# Reading mutations at a minibinder–lipocalin interface

The starting design is a 74-residue minibinder that rests an N-terminal loop and helices 1 and 3 against a bacterial lipocalin family protein. All structures and binding outcomes here come from computation, not measurement.

Target: MKKIVFLLLCILAFNCNASKDYNLITGTWHCGTWIVESSGKDLCNDEVMFNFNSDRTYKSQIGYISEQGTFEILNDQLICYPRDKMEIGVQINKLTNDTLEFTMSRSGRKEIMTLLKQ

Starting design: GPPKRLRYFPYEPSKYDRVFADFFDEYEKKGEKVTLEEVEKLLDKIKELAKDDPNAPLIYEYYKETAFFYLANQ

Modelled complex:
């Protein structure tokens, strides 16, 4: 009896911690900066949007490129599973209620994207 | 089977990444804009390099999307 209650409390505690990141990332995000590290070029524009939902689904639009699928947050990584595409893992540098910054290797080039919540 | 993911985390660039990144880094180093014809040649190289990979269609589509993004945003 006590072992089962302890196990349930541990599960609830883990869910509460993970829940904070999922609550923070939930919403619609637009580009603040998008830097190619090697050159300092900023690729940011008004056609960049990310939407993360509480049901672990996401959508993204980058110009004409759209993706949708599921995502998960594991430690410092955001992992996206786009439908019919290869999975994408990025390192979260900052996640607050208004800012999401991550580092990715995009086709061999290191890029840093900073998104601002709508 | 072979890896099917483009997972960012400290990892060795793939052979496709190296071909792709070297191409665009060279144009940026020269201060030159890439043409559609040159992107098509790059994608042909990637298709040939991936010809025996079970994930070849996904590999090609990924690099094609990224290349055309760079072409449109230079």
């Amino acid at each position: 009896m006590k072992k089962i209650v302890f196990l349930l409390l541990c599960i609830l505690a883990f869910n509460c911690n993970a829940s904070k990141d999922y609550n923070l990332i939930t919403g619609t995000w637009h580009c603040g900066t998008w830097i190619v590290e090697s050159s300092g070029k900023d690729l940011c524009n008004d056609e960049v949007m990310f939407n993360f939902n509480s049901d672990r689904t996401y959508k993204s639009q980058i110009g004409y490129i759209s993706e949708q699928g599921t995502f998960e947050i594991l430690n410092d990584q955001l992992i996206c599973y786009p439908r019919d595409k290869m999975e994408i893992g990025v390192q979260i540098n900052k996640l607050t209620n208004d800012t999401l910054e991550f580092t990715m290797s995009r086709s061999g080039r290191k890029e840093i994207m900073t998104l601002l919540k709508q | 089977g072979p890896p099917k993911r483009l997972r960012y985390f400290p990892y060795e660039p793939s052979k496709y990444d190296r071909v792709f990144a070297d191409f665009f880094d060279e144009y940026e180093k020269k201060g030159e804009k890439v043409t559609l014809e040159e992107v098509e040649k790059l994608l042909d190289k990637i298709k040939e390099l991936a010809k025996d990979d079970p994930n070849a269609p996904l590999i090609y589509e990924y690099y094609k999307e990224t290349a055309f993004f760079y072409l449109a945003n230079q």

The binder's loop lies by target M86 and E87, while its helices flank the target's R106–R109 stretch. Every mutation is in the binder, and each design is compared with the parent sequence, the best so far.

## R7→G + F9→P

R7 touches target I79 and forms a salt bridge with E87, while F9 grazes Q77. What happens when both shrink?

Prediction: The pair is predicted to improve binding and is carried forward. G7 only brushes target S105, but P9's backbone hydrogen-bonds to Q77. The loop may settle better against the target's strands.

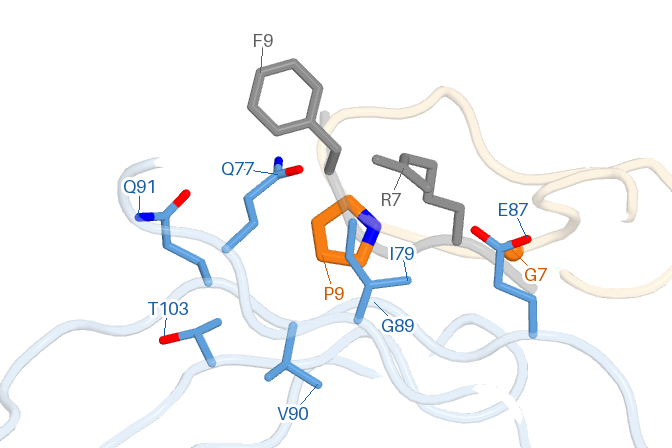
R7→G + F9→P near target Q77, I79 and E87, with old side chains gray, new ones orange and target residues blue. Throughout, dashed lines are the polar contacts of just the one model drawn; a bond that most other predictions lack is treated as absent in the text.

## L58→K + T66→N

L58 skims target D84–M86, and T66 lies against R106 and S107, hydrogen-bonding to the serine. How do more polar replacements fare?

Prediction: This design outperforms in silico and becomes the parent sequence. K58 rests on target M86, and N66 hydrogen-bonds to both R106 and S107. An amide plausibly suits this polar patch, though either mutation could be responsible.

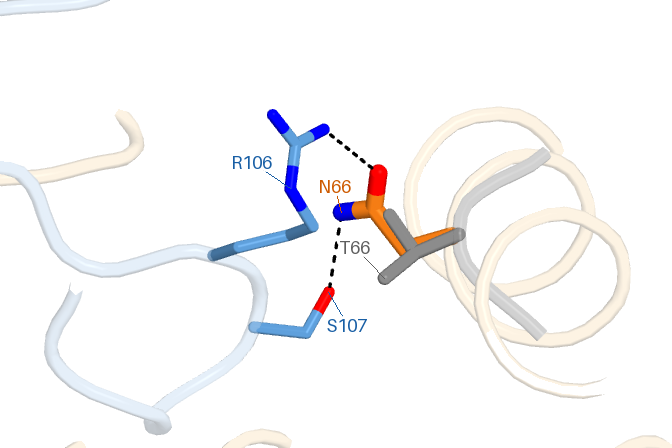
T66→N beside target R106 and S107.

## P3→I + Y63→F

P3 hardly reaches target M86, and Y63 leans on S107. Do more hydrophobic side chains matter here?

Prediction: Both are predicted to be tolerated, and the parent sequence stays. I3 is peripheral and F63 still meets target S107, suggesting the hydroxyl is dispensable.

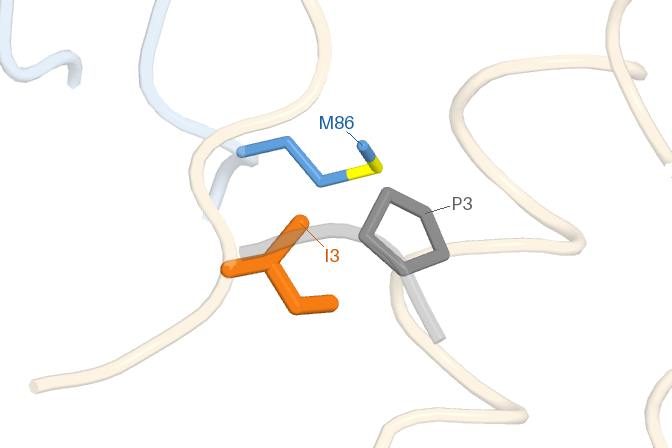
P3→I near target M86, with the old binder laid onto the new pose.

## N66→W + Y70→Q

N66 hydrogen-bonds to target R106 and S107, while Y70 touches R106 and R109 and hydrogen-bonds to E111. What follows from moving the aromatic ring along the helix?

Prediction: A weaker binder is expected, so neither mutation is kept. W66 contacts target I62, I65 and R106, and Q70 hydrogen-bonds only to R106. The added packing apparently cannot replace the lost polar contacts.

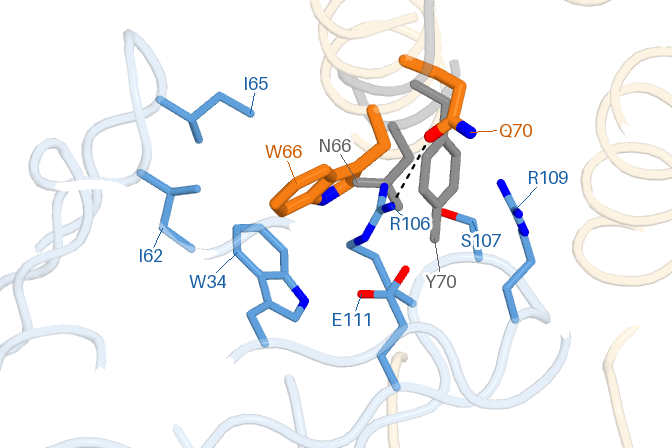
N66→W + Y70→Q among target I62, I65, R106, S107 and E111.

## R5→H + Y8→Q

R5 forms a salt bridge with target E87. Y8 pairs its backbone with G89 and V90 and touches Q91, T103–S105 and K110. What does replacing both do?

Prediction: Binding is predicted to be about unchanged, and the parent sequence stands. H5 touches target I79, Y81 and E87, while Q8 hydrogen-bonds to Q77 and still pairs with G89. These contacts may offset the losses.

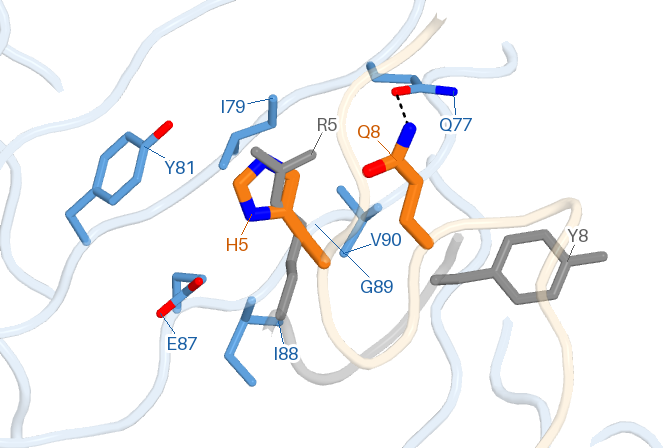
R5→H + Y8→Q near target Q77, Y81, E87 and G89.

## Y8→R + F69→K

Y8 lies along the target's strands, and F69 sits against its W34, L43 and R106. Can positive charges stand in for these rings?

Prediction: The pair is predicted to be severely damaging and is dropped. The model finds no reliable binding arrangement, so new contacts cannot be read. Lysine probably suits the largely hydrophobic patch poorly, although R8 may share the blame.

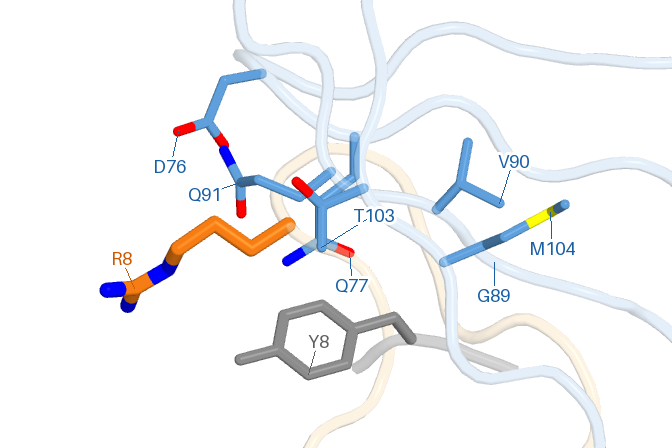
Y8→R near target G89, Q91 and T103, with the variant laid onto the earlier design's pose.

## E28→R

E28 hydrogen-bonds to target S38 and S39 and forms a salt bridge with R109. What does reversing its charge do?

Prediction: By the model, this design is less likely to bind, and E28 stays. R28 loses those bonds and sits near target R109, so repulsion probably replaces attraction.

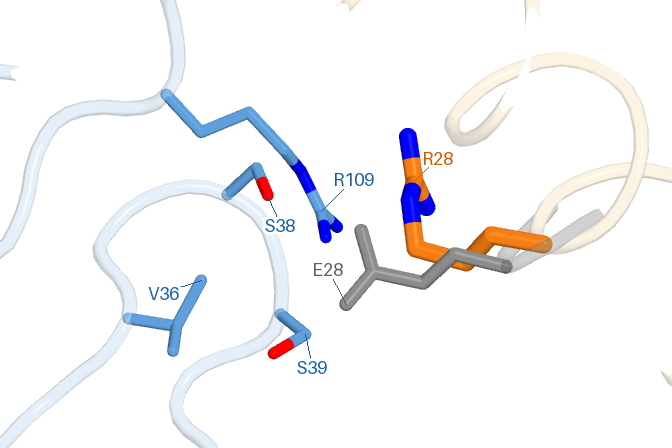
E28→R beside target S38, S39 and R109.

## F20→A

F20, in helix 1, presses against target S107. What happens without its ring?

Prediction: The mutation is predicted to be advantageous and joins the parent sequence. A20 scarcely touches target S107, but binder Y11 gains a hydrogen bond to target S105. Removing bulk may let neighboring residues seat better.

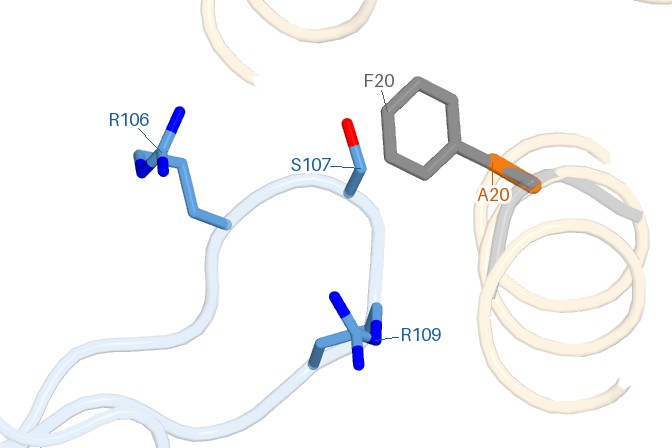
F20→A near target R106, S107 and R109.

## Y63→F + Y70→R

Y63 contacts target S107, and Y70 now only grazes R109. How does exchanging both tyrosines turn out?

Prediction: The design underperforms badly in silico and is set aside. F63 keeps its contact, while R70 places positive charge against target R109. Since Y63→F was tolerated earlier, repulsion at position 70 is the likelier cause.

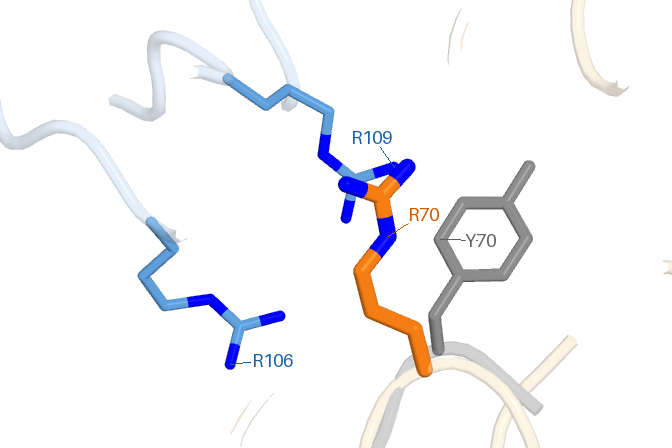
Y70→R beside target R106 and R109.

## E65→K + F68→E

E65 touches target I65 and forms a salt bridge with K85, though it also lies near the acidic E67. F68 skims target Y64. What does rearranging the charges do?

Prediction: It is predicted to impair binding greatly, and is not kept. K65 faces the like charge of target K85, while E68 remains marginal. Losing the salt bridge is a plausible cause, though it is not tested alone.

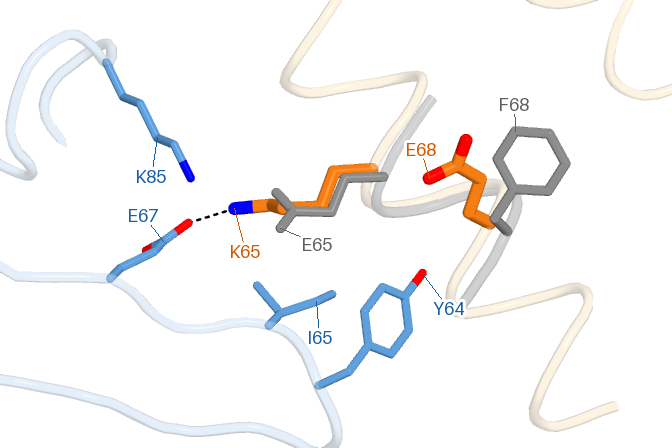
E65→K + F68→E near target Y64, I65, E67 and K85.

## G7→L

G7 lightly touches target G89 and S105. Does a larger side chain make a difference?

Prediction: Leucine is predicted to be tolerated, with no gain, so G7 remains. L7 rests on target S105, but binder R5 loses its salt bridge with target E87, perhaps an even trade.

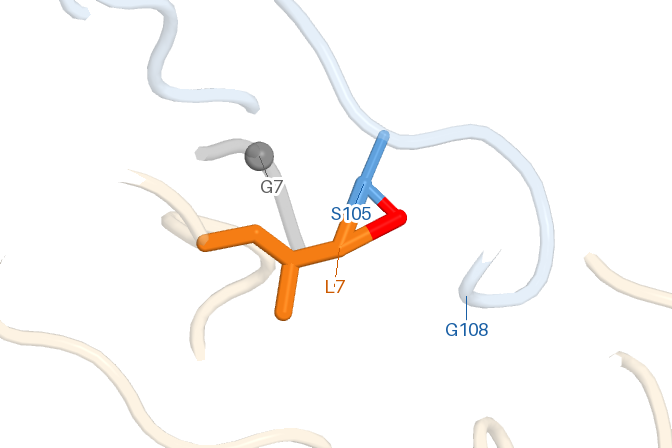
G7→L near target S105 and G108, with the old binder laid onto the new pose.

## F24→Q + N73→Y

F24 lies against target R109, and N73's backbone hydrogen-bonds to K41. What comes of removing one ring and adding another?

Prediction: This is expected to be a much weaker binder and is discarded. Q24 hydrogen-bonds to target R109 and Y73 to E47, but binder E28 and N66 lose bonds to target S38 and R106. The new bonds may come at the cost of the wider fit.

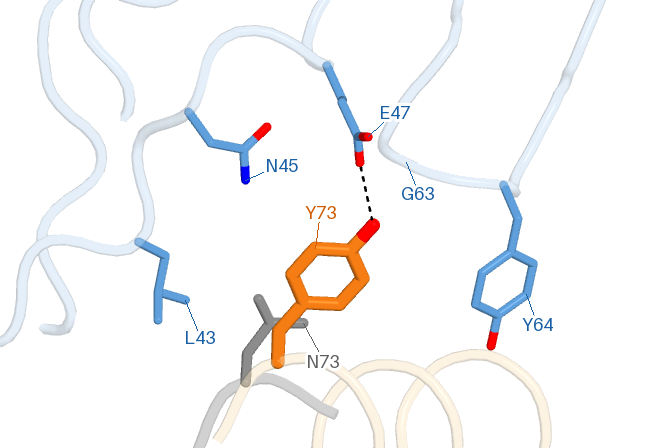
N73→Y near target L43, N45 and E47.

## K4→R + A20→F

K4 brushes target M86 and E87, and A20 brushes S107. How do larger residues behave?

Prediction: The model rates this design far less likely to bind, so the parent sequence holds. R4 stays peripheral and F20 meets target S107 again, while binder L6 and Y8 lose backbone bonds to target E87 and G89. Given the earlier F20→A result, the restored ring is the main suspect.

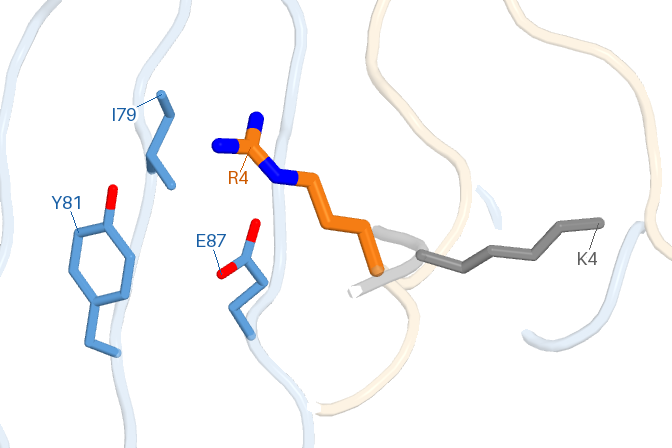
K4→R near target I79, Y81 and E87.

## L6→V + Y63→H

L6 touches target M86 and pairs its backbone with E87, while Y63 rests on S107. What do smaller side chains bring?

Prediction: A stronger binder is expected, and both mutations are adopted. V6 adds contact with target I88 and a backbone bond to G89, and H63 hydrogen-bonds to S107. Valine's preference for strands and histidine's polar ring could each contribute.

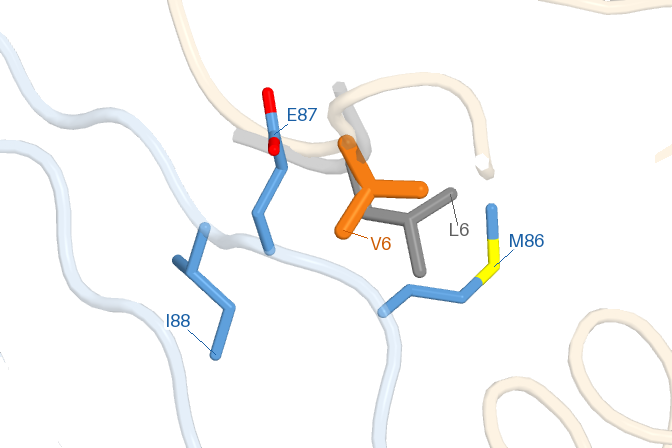
L6→V beside target M86, E87 and I88.

## K30→A

K30, in helix 1, makes no lasting contact with the target. Does trimming it matter?

Prediction: The change is predicted to be neutral and is not kept. A30 also stays clear of the target, which probably explains the result.

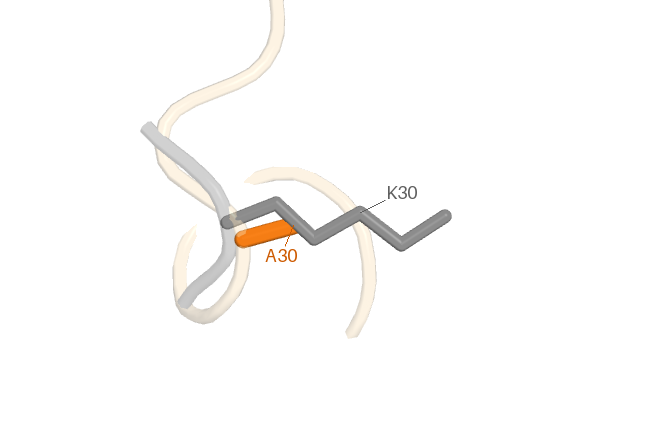
K30→A, with no target residue close enough to draw.

## K4→R + N73→D

K4 skims target M86 and E87, and N73's backbone bonds to K41. What does an acid at position 73 do alongside arginine at 4?

Prediction: The design performs about as well in silico, leaving the parent sequence in place. D73 forms a salt bridge with target K41, possibly too exposed to add much. R4 remains marginal, further implicating F20 in the earlier pairing.

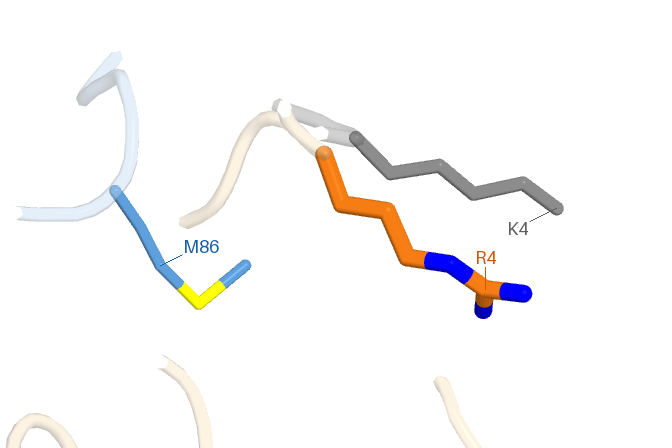
K4→R near target M86.

## What this target wants

The best design carries L6→V + R7→G + F9→P + F20→A + L58→K + Y63→H + T66→N. It is predicted to bind far better than the start, with a confidently modelled interface.

Final design: GPPKRVGYPPYEPSKYDRVAADFFDEYEKKGEKVTLEEVEKLLDKIKELAKDDPNAPKIYEYHKENAFFYLANQ

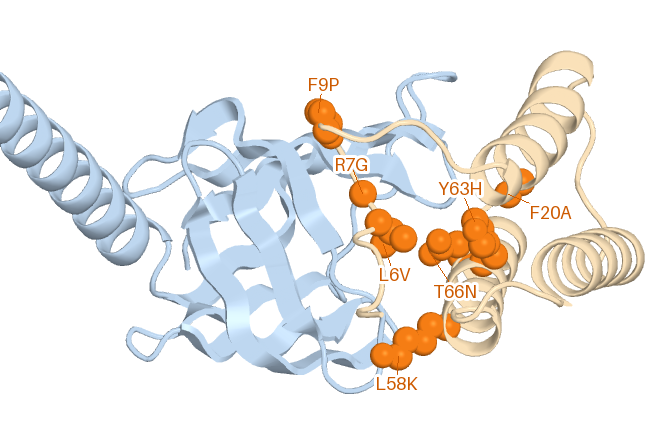
The final complex, with the target pale blue, the binder pale orange and side chains that differ from the start as orange spheres.

The predictions favor a binder loop that pairs its backbone with target E87 and G89, as V6 and Y8 do, with some freedom in the side chains at 5, 7 and 8. Around target S107, they favor a small residue at binder position 20 and hydrogen-bonding side chains at 63 and 66.

Acids at binder positions 25, 28 and 65 complement target R109 and K85. Aromatic rings appear suited to position 69, against target W34 and L43, and to 24 and 70, against R109, though these were changed only in pairs.

The predictions argue against positive charge at binder positions 28, 65, 69 and 70, and against bulky rings at 20, 66 and 73. The evidence is clearest for 20 and 28, which were each mutated alone.